# Nanobody design against a bacterial ArsR-family regulator

The target was a bacterial DNA-binding transcriptional regulator of the ArsR family.

Target sequence: MDDALRAVADPTRRAIMELVRDGERSAGELARNFPGISRPAVSQHLRVLADAGLVDVRRDGNRRLYALRPEGLDDAAGFIERMWSAQLRRLKEAVENE

Starting nanobody, numbered sequentially along the chain: QVQLVESGGGLVQAGGSLRLSCAASGYTSNLLIMGWFRQAPGKEREGVAAMLLRSGIALYADSVKGRFTISRDKGKNTVYLQMDSLKPEDTATYYCAAIERSRDSLEYSHWGQGTQVTVSS

Modelled complex:
């Protein structure tokens, strides 16, 4: 959970996650479409995302393809849902006791 | 079909500001990224700024960070490039470009005709 939250705090990594959500992408493909980001910098971001469990990597010949791993946010999403569900229950009870 | 139309270019003194606009029309619901490129005579076209339209995340070339800002209208398919503290080196034709969402490729497939920006000393 902590690694995933730290990984998504970076706006470049969030942009990468959006792009690999829609399909598999190589590091070169990602770097070509973003100004100001080198290929090594993209590869480093992908390593952080993979280490946090947020992307999967698959070999396609001599290239690596990255895709979003939605399960990587399950713990953080569960925590957020529990916090909001408790707050929504309190609000519902307050409205019903009026 | 998507059509991109730039406006807002012109002649400005160094240190001045310009705001470029790019209006997207046609079948725009599948656009993923809109961005700005520029090309000076005798140079290769280079990326300046890009924005993911869903989240609003923006990325910039190092040469323009802190001086240029990409933004968009809410609910419209128009992006802007606010260019402040302009330098003669910013003189170029500026192009708007867009990427459509695709499983198979991530490339700028839609381009405007460009608008000239000239920065004089």
């Amino acid at each position: 959970m902590d690694d995933a939250l730290r990984a998504v705090a970076d706006p470049t990594r969030r942009a990468i996650m959006e792009l690999v959500r829609d399909g598999e992408r190589s590091a070169g493909e990602l770097a070509r479409n973003f100004p100001g980001i080198s290929r090594p910098a993209v590869s480093q971001h992908l390593r952080v995302l993979a280490d946090a469990g947020l992307v999967d990597v698959r070999r396609d010949g001599n290239r690596r393809l990255y895709a979003l791993r939605p399960e990587g946010l399950d713990d953080a999403a569960g925590f957020i849902e529990r916090m909001w569900s408790a707050q929504l229950r309190r609000l519902k009870e307050a409205v019903e006791n009026e | 079909q998507v059509q991109l139309v730039e406006s807002g270019g012109g002649l400005v003194q160094a240190g001045g500001s310009l705001r470029l606009s790019c209006a997207a029309s046609g079948y725009t619901s599948n656009l993923l990224i809109m961005g700005w490129f520029r090309q000076a005579p005798g140079k290769e076209r280079e990326g300046v700024a890009a924005m993911l339209l869903r989240s609003g995340i923006a990325l910039y070339a190092d040469s323009v960070k802190g001086r240029f800002t990409i933004s968009r209208d809410k609910g419209k398919n128009t992006v802007y490039l606010q260019m402040d503290s302009l330098k003669p080196e910013d003189t170029a034709t500026y192009y708007c470009a867009a990427i459509e969402r695709s499983r198979d490729s991530l490339e700028y497939s839609h381009w405007g005709q460009g608008t000239q920006v000239t920065v004089s000393s």

All structures and binding effects described here were predicted, not measured.

## Step 1: S55->A/L106->Q

The binder's S55 (CDR2) hydrogen-bonded to target E18. Its L106 (CDR3) lay against target L19, R25, E29 and N33, with backbone hydrogen bonds to the last two. Predicted binding was greatly diminished in the mutant, and the starting design remained the baseline. No reliable pose emerged; losing either the hydroxyl or the nonpolar packing may have been responsible.

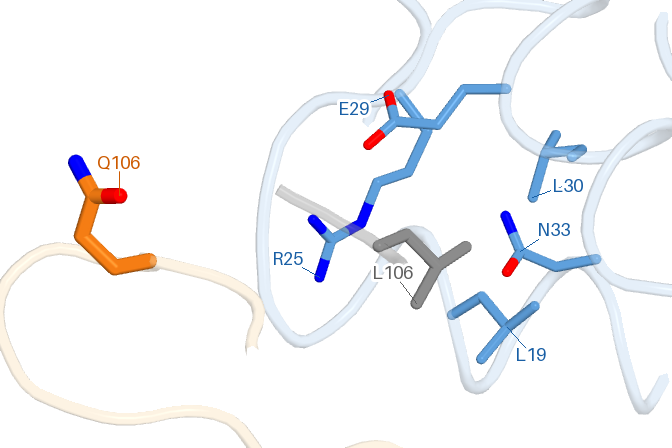
L106->Q overlaid on the baseline pose near target L19, R25, E29 and N33, with the old side chain gray, the new one orange and target residues blue. Each close-up shows one of several predicted models, with close polar atoms joined by dashes; the text counts only contacts that most of the models share.

## Step 2: L59->F/Y108->W

L59 (CDR2) touched target F34, while Y108 (CDR3) rested on target N33 and hydrogen-bonded to its backbone. Predicted binding improved greatly, and this variant became the baseline. F59 reached target T12, A15 and F34, and W108 hydrogen-bonded to N33, although binder L106 lost contact with N33. The larger ring at 59 plausibly covered the nonpolar patch better, but either mutation could have contributed.

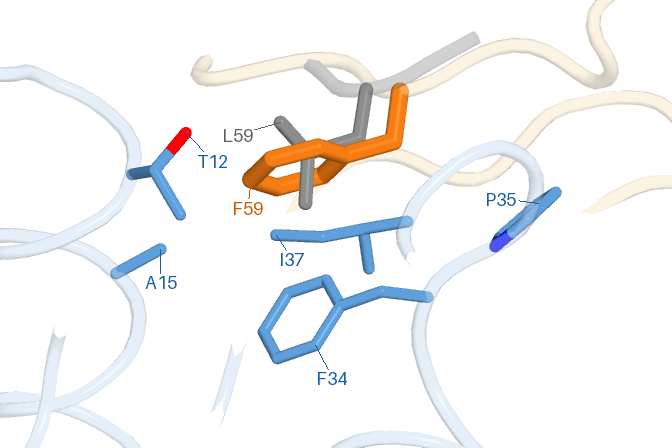
L59->F beside target T12, A15 and F34.

## Step 3: F59->L/R103->Y

F59 covered target T12, A15 and F34; R103 (CDR3) only grazed target D22 through R25. Predicted recognition was poorer than in the baseline, which was kept. L59 met target A15, P35 and I37, while Y103 lay on D22 and G23 and made a backbone hydrogen bond to R25. Several other contacts shifted, suggesting that leucine seated the binder differently, though tyrosine may have played a part.

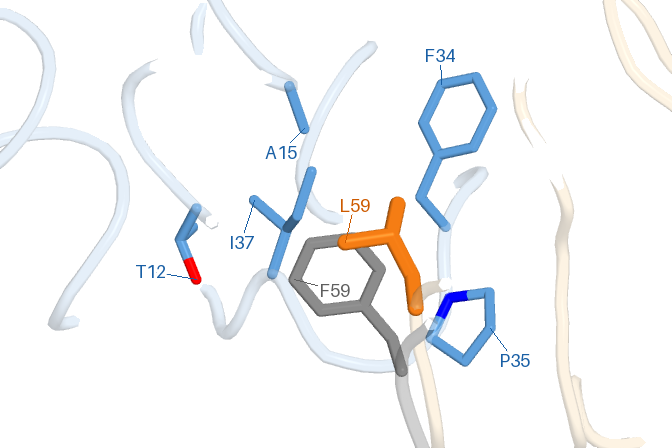
F59->L among target T12, A15, F34, P35 and I37.

## Step 4: D104->Q/L106->R

In CDR3, the backbone of D104 hydrogen-bonded to target R25. L106 contacted target L19 and R25, with a backbone bond to E29. The variant was predicted to bind far more loosely and was dropped. Its placement was uncertain. Removing an acid and adding a positive charge beside R25 may have been unfavorable.

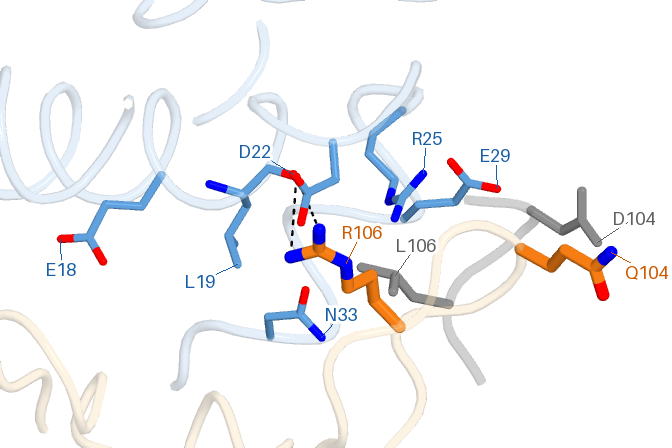
D104->Q/L106->R near target L19, R25 and E29.

## Step 5: F59->I/S105->L

F59 sat on target T12, A15 and F34, and S105 (CDR3) skimmed target R25 and E29. Against the baseline, this pair lost heavily on predicted binding and was discarded. No dependable complex was modelled. Isoleucine perhaps could not replace the flat ring, or leucine suited its charged neighbors poorly.

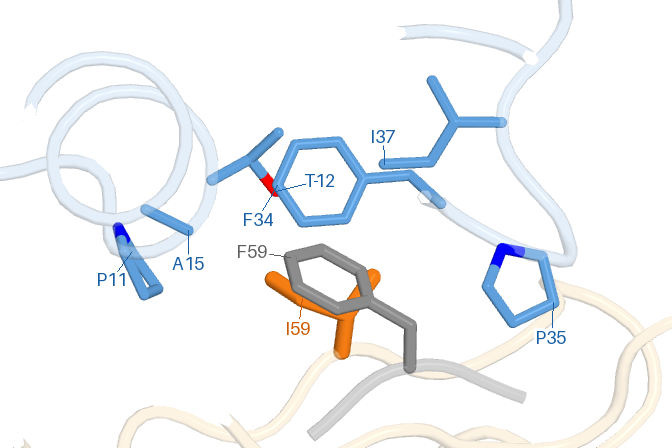
F59->I near target T12, A15 and F34.

## Step 6: F59->V/W108->Y

F59 contacted the same patch, and W108 hydrogen-bonded to target N33. Predicted binding fell sharply, so the baseline stood. The mutant had no trustworthy pose. Because Y108 had allowed one in the starting design, the small valine was the likelier cause.

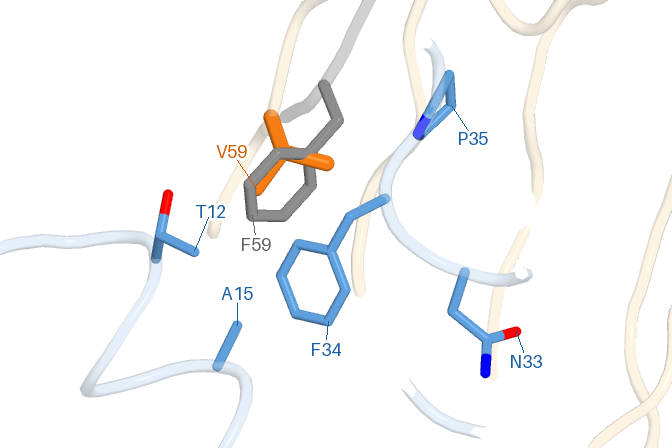
F59->V near target A15, F34 and P35.

## Step 7: I99->Y/R103->H

I99 (CDR3) rested against target N33, while R103 brushed the target's D22–R25 loop. Predicted binding deteriorated badly, and neither mutation was kept. The binder could not be placed reliably. Tyrosine may have crowded N33, though histidine's effect was not separable.

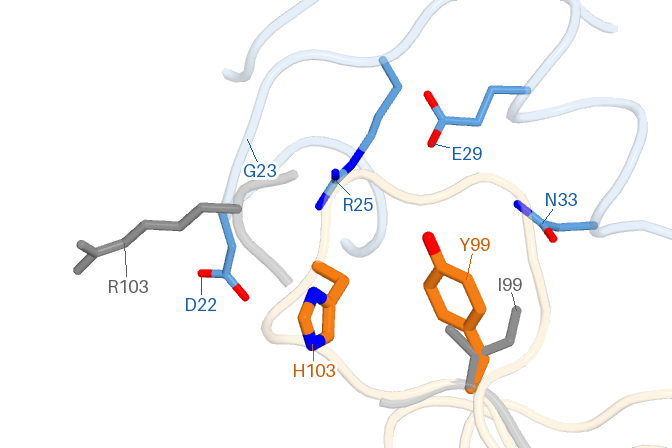
I99->Y/R103->H overlaid on the baseline pose near target D22, R25 and N33.

## Step 8: L32->K/S55->R

L32 (CDR1) touched target L19, and S55 hydrogen-bonded to target E18. Predicted recognition was far poorer than in the baseline, which stayed. No convincing pose resulted. Although the target's E18 and D22 offered negative charge nearby, the long basic side chains may not have fitted.

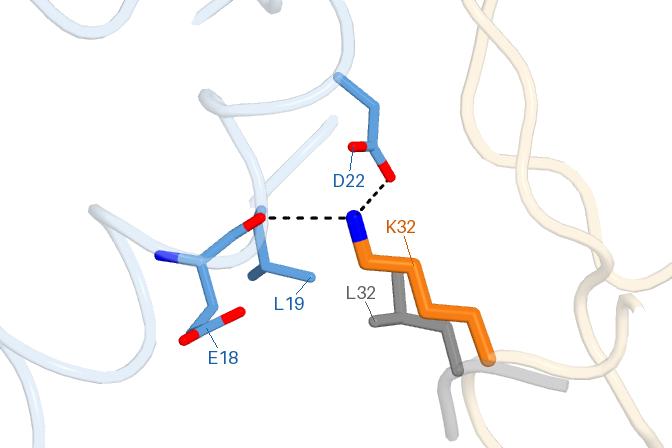
L32->K near target E18, L19 and D22.

## Step 9: F59->G/I99->Y

F59 lay over target T12, A15 and F34, and I99 against target N33. The variant was predicted to bind much more loosely and was set aside. Its pose was unresolved. Glycine removed the aromatic packing altogether, and Y99 repeated the possible crowding of step 7.

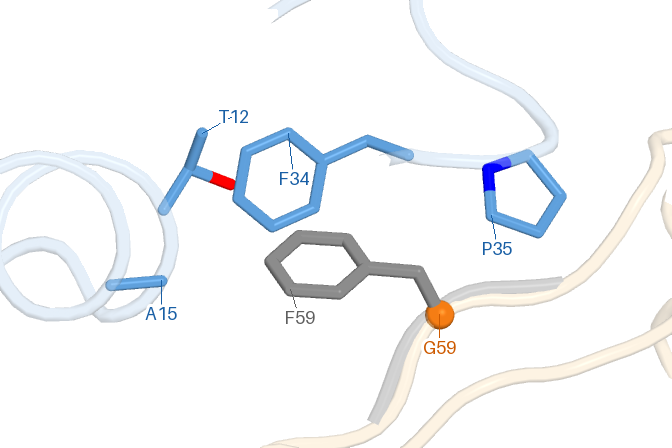
F59->G overlaid on the baseline pose near target T12, A15 and F34.

## Step 10: I57->S/L106->Y

I57 (CDR2) lay along the target helix at P11, R14 and A15; L106 met target L19, R25 and E29. The pair lost by a wide margin on predicted binding and was not kept. No credible pose was found. Serine probably gave up helix packing, while tyrosine may have been too bulky at 106.

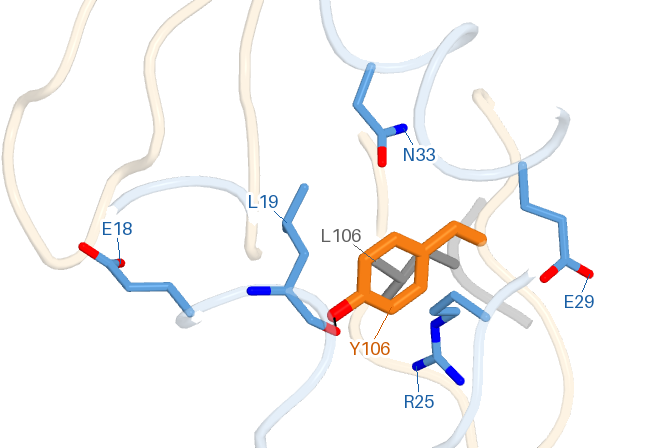
L106->Y near target L19, R25, E29 and N33.

## Step 11: R101->Y/D104->E

R101 (CDR3) formed a salt bridge with target D22, close to the like-charged R21. The backbone of D104 bonded to target R25. Predicted binding was diminished, leaving the baseline unchanged. Y101 rested on D22 and hydrogen-bonded to its backbone, E104 hardly reached R25 or E29, and binder W108 lost its bond to target N33. The missing salt bridge and hydrogen bonds probably outweighed any relief from repulsion.

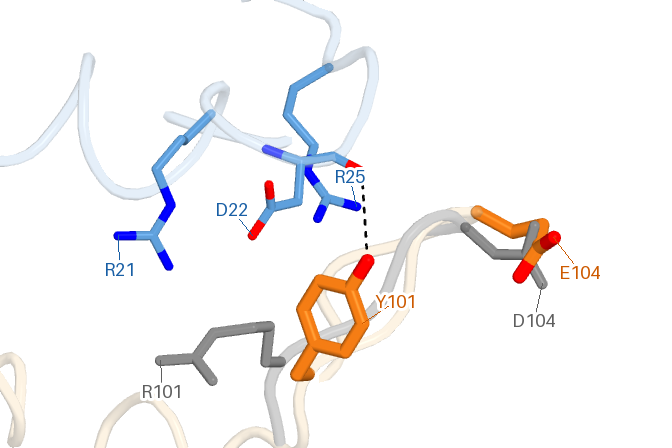
R101->Y/D104->E beside target R21, D22 and R25.

## Step 12: L52->Y/I99->L

L52 (CDR2) nestled against target A15 and E18, and I99 against target N33. Predicted binding deteriorated severely, and the baseline was retained. Modelling gave no firm pose. Tyrosine may have been too large against the helix, although leucine's different branching could also have mattered.

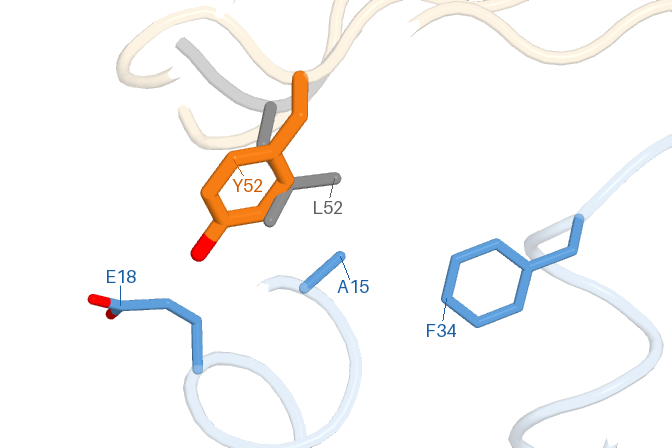
L52->Y near target A15, E18 and F34.

## Step 13: S102->P/L106->M

S102 (CDR3) made a backbone hydrogen bond to target R25, and L106 contacted target L19, R25 and E29. Predicted recognition was poorer than in the baseline, so both mutations were dropped. M106 kept leucine's contacts and added target N33, while binder I33 left target L19. P102 touched R25 without the hydrogen bond, a plausible cost because proline has no backbone NH and restricts loop shape.

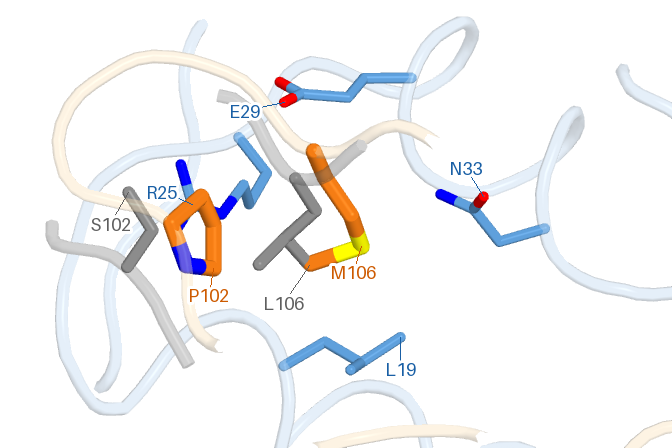
S102->P/L106->M beside target L19, R25, E29 and N33.

## Step 14: L52->R/R101->I

L52 contacted target A15 and E18, and R101 paired with target D22. The variant was predicted to bind far more loosely and was discarded. It lacked a reliable pose. Isoleucine could not form the salt bridge, and arginine may have fitted the helix face poorly despite the nearby E18.

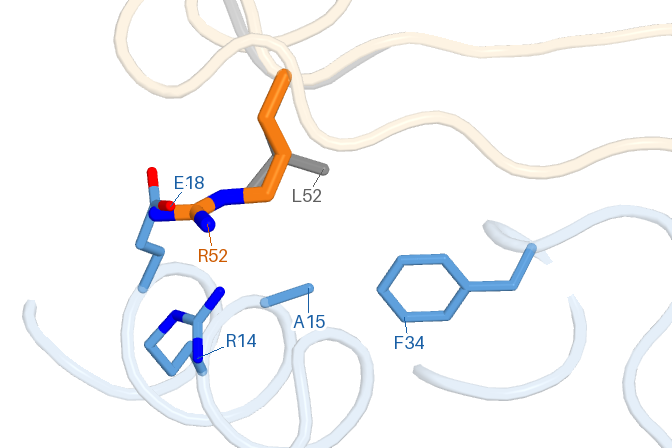
L52->R overlaid on the baseline pose near target R14, A15, E18 and F34.

## Step 15: L32->Q/I99->Q

Binder L32 touched target L19, and I99 touched target N33. The pair won on predicted binding and became the baseline. Q32 only skimmed target E18 and L19, while Q99 hydrogen-bonded to N33 as W108 lost its own bond there. Binder I33 and L106 gained packing against target N33, and L106 also against E29. An amide partner plausibly suited the asparagine, but neither glutamine was tested alone.

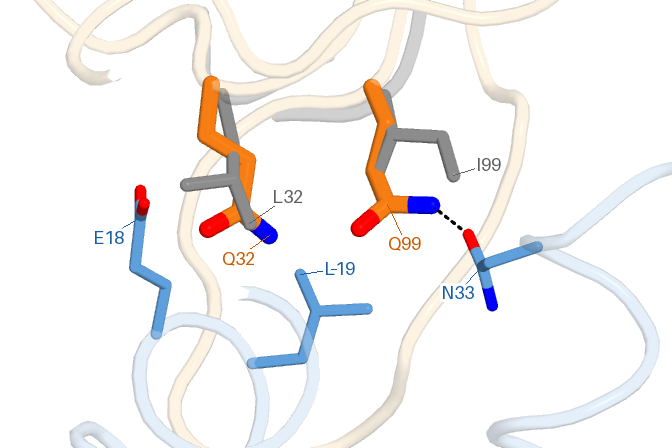
L32->Q/I99->Q beside target E18, L19 and N33.

## Step 16: S102->K/R103->W

The backbone of S102 bonded to target R25, and R103 lightly touched target D22, G23 and R25. Predicted binding was diminished, and the baseline held. K102 and W103 both made backbone hydrogen bonds to R25, so the contacts did not explain the decline.

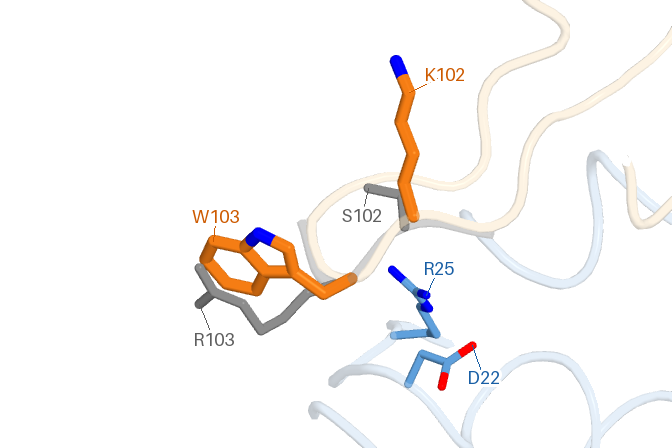
S102->K/R103->W beside target D22 and R25.

## Step 17: I57->V/R103->K

I57 spanned target P11, R14 and A15, while R103 grazed target D22, G23 and R25. Predicted binding deteriorated, and the variant was dropped. K103 made the same faint contacts, but V57 retained only P11. The shorter valine therefore seemed the likelier cause.

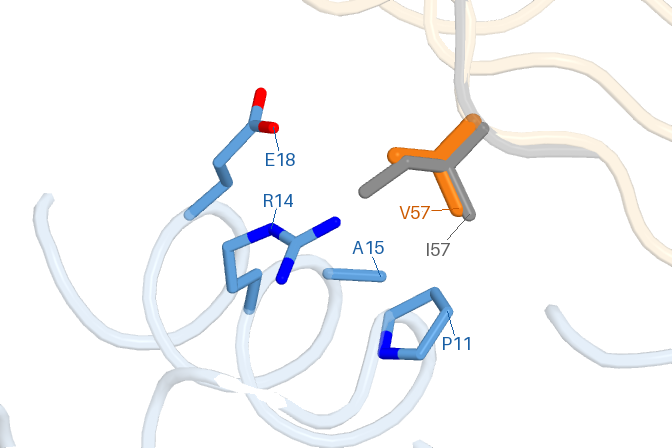
I57->V beside target P11, R14 and A15.

## Step 18: I33->A/S105->E

Binder I33 (CDR1) contacted target L19 and N33; S105 scarcely reached target R25 and E29. Predicted recognition improved over the baseline, and both mutations were carried forward. A33 just brushed target F34, and E105 lay against E29. Binder A50 moved from target P35 to F34, and L52 gained L19 and F34, while F59 lost T12 and L106 lost L19. Alanine may have made room for CDR2 to settle, though glutamate's share was unknown.

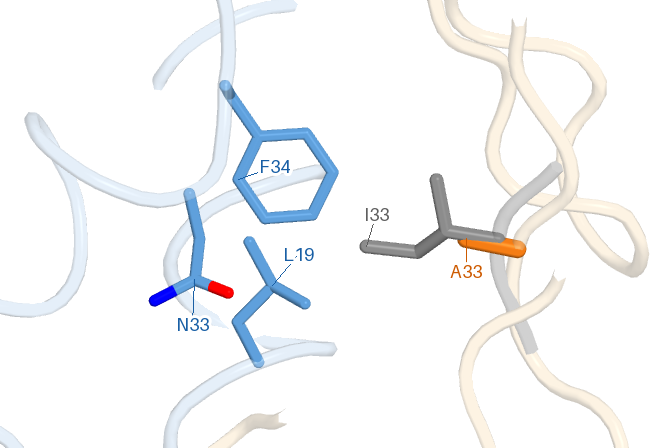
I33->A near target L19, N33 and F34.

## Step 19: A33->I/I57->W

Binder A33 brushed target F34, and I57 spanned target P11, R14 and A15. Against the baseline, this pair lost heavily on predicted binding and was not kept. I33 regained target L19, and the new packing of binder A50 and L52 disappeared. W57 touched only P11. Poorer helix packing probably outweighed a new salt bridge between binder E105 and target R32.

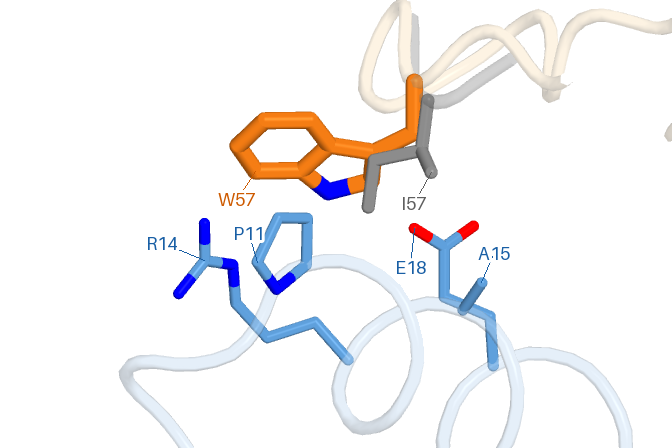
I57->W beside target P11, R14, A15 and E18.

## Final design

The best design came from step 18 and carried L32->Q/I33->A/L59->F/I99->Q/S105->E/Y108->W. It was predicted to bind far better than the starting nanobody, with a confidently modelled interface.

Final sequence: QVQLVESGGGLVQAGGSLRLSCAASGYTSNLQAMGWFRQAPGKEREGVAAMLLRSGIAFYADSVKGRFTISRDKGKNTVYLQMDSLKPEDTATYYCAAQERSRDELEWSHWGQGTQVTVSS

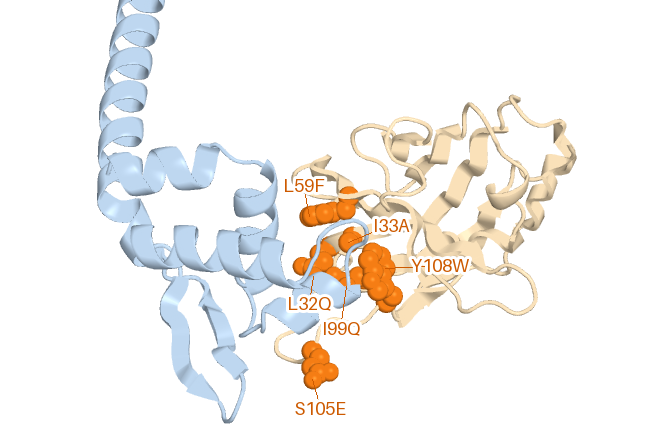
The final complex, with the target pale blue, the binder pale orange and side chains that differ from the start as orange spheres.

## What the predictions favored

Mutations always came in pairs, so these preferences remained inferences. Against the target's P11–L19 helix and F34, the predictions favored closely fitted nonpolar side chains in CDR2: L52, I57 and an aromatic F59. The small S55 supplied a hydrogen bond to target E18, and a small residue at binder position 33 appeared to leave room for this packing.

In CDR3, they favored R101 opposite target D22, backbone hydrogen bonds from S102 and D104 to target R25, and leucine at 106 against R25, E29 and N33. Target N33 was well served by hydrogen-bonding partners, Q99 and W108, the latter also resting on target F34.

The changes to avoid were those seen in variants with weaker predicted binding: smaller residues at 59, tyrosine or arginine at 52, shorter or much bulkier residues at 57, tyrosine at 99, proline at 102, and polar or aromatic replacements at 106. Every variant that replaced S55, R101 or R103 also fared worse in the predictions, even though R103 made little contact.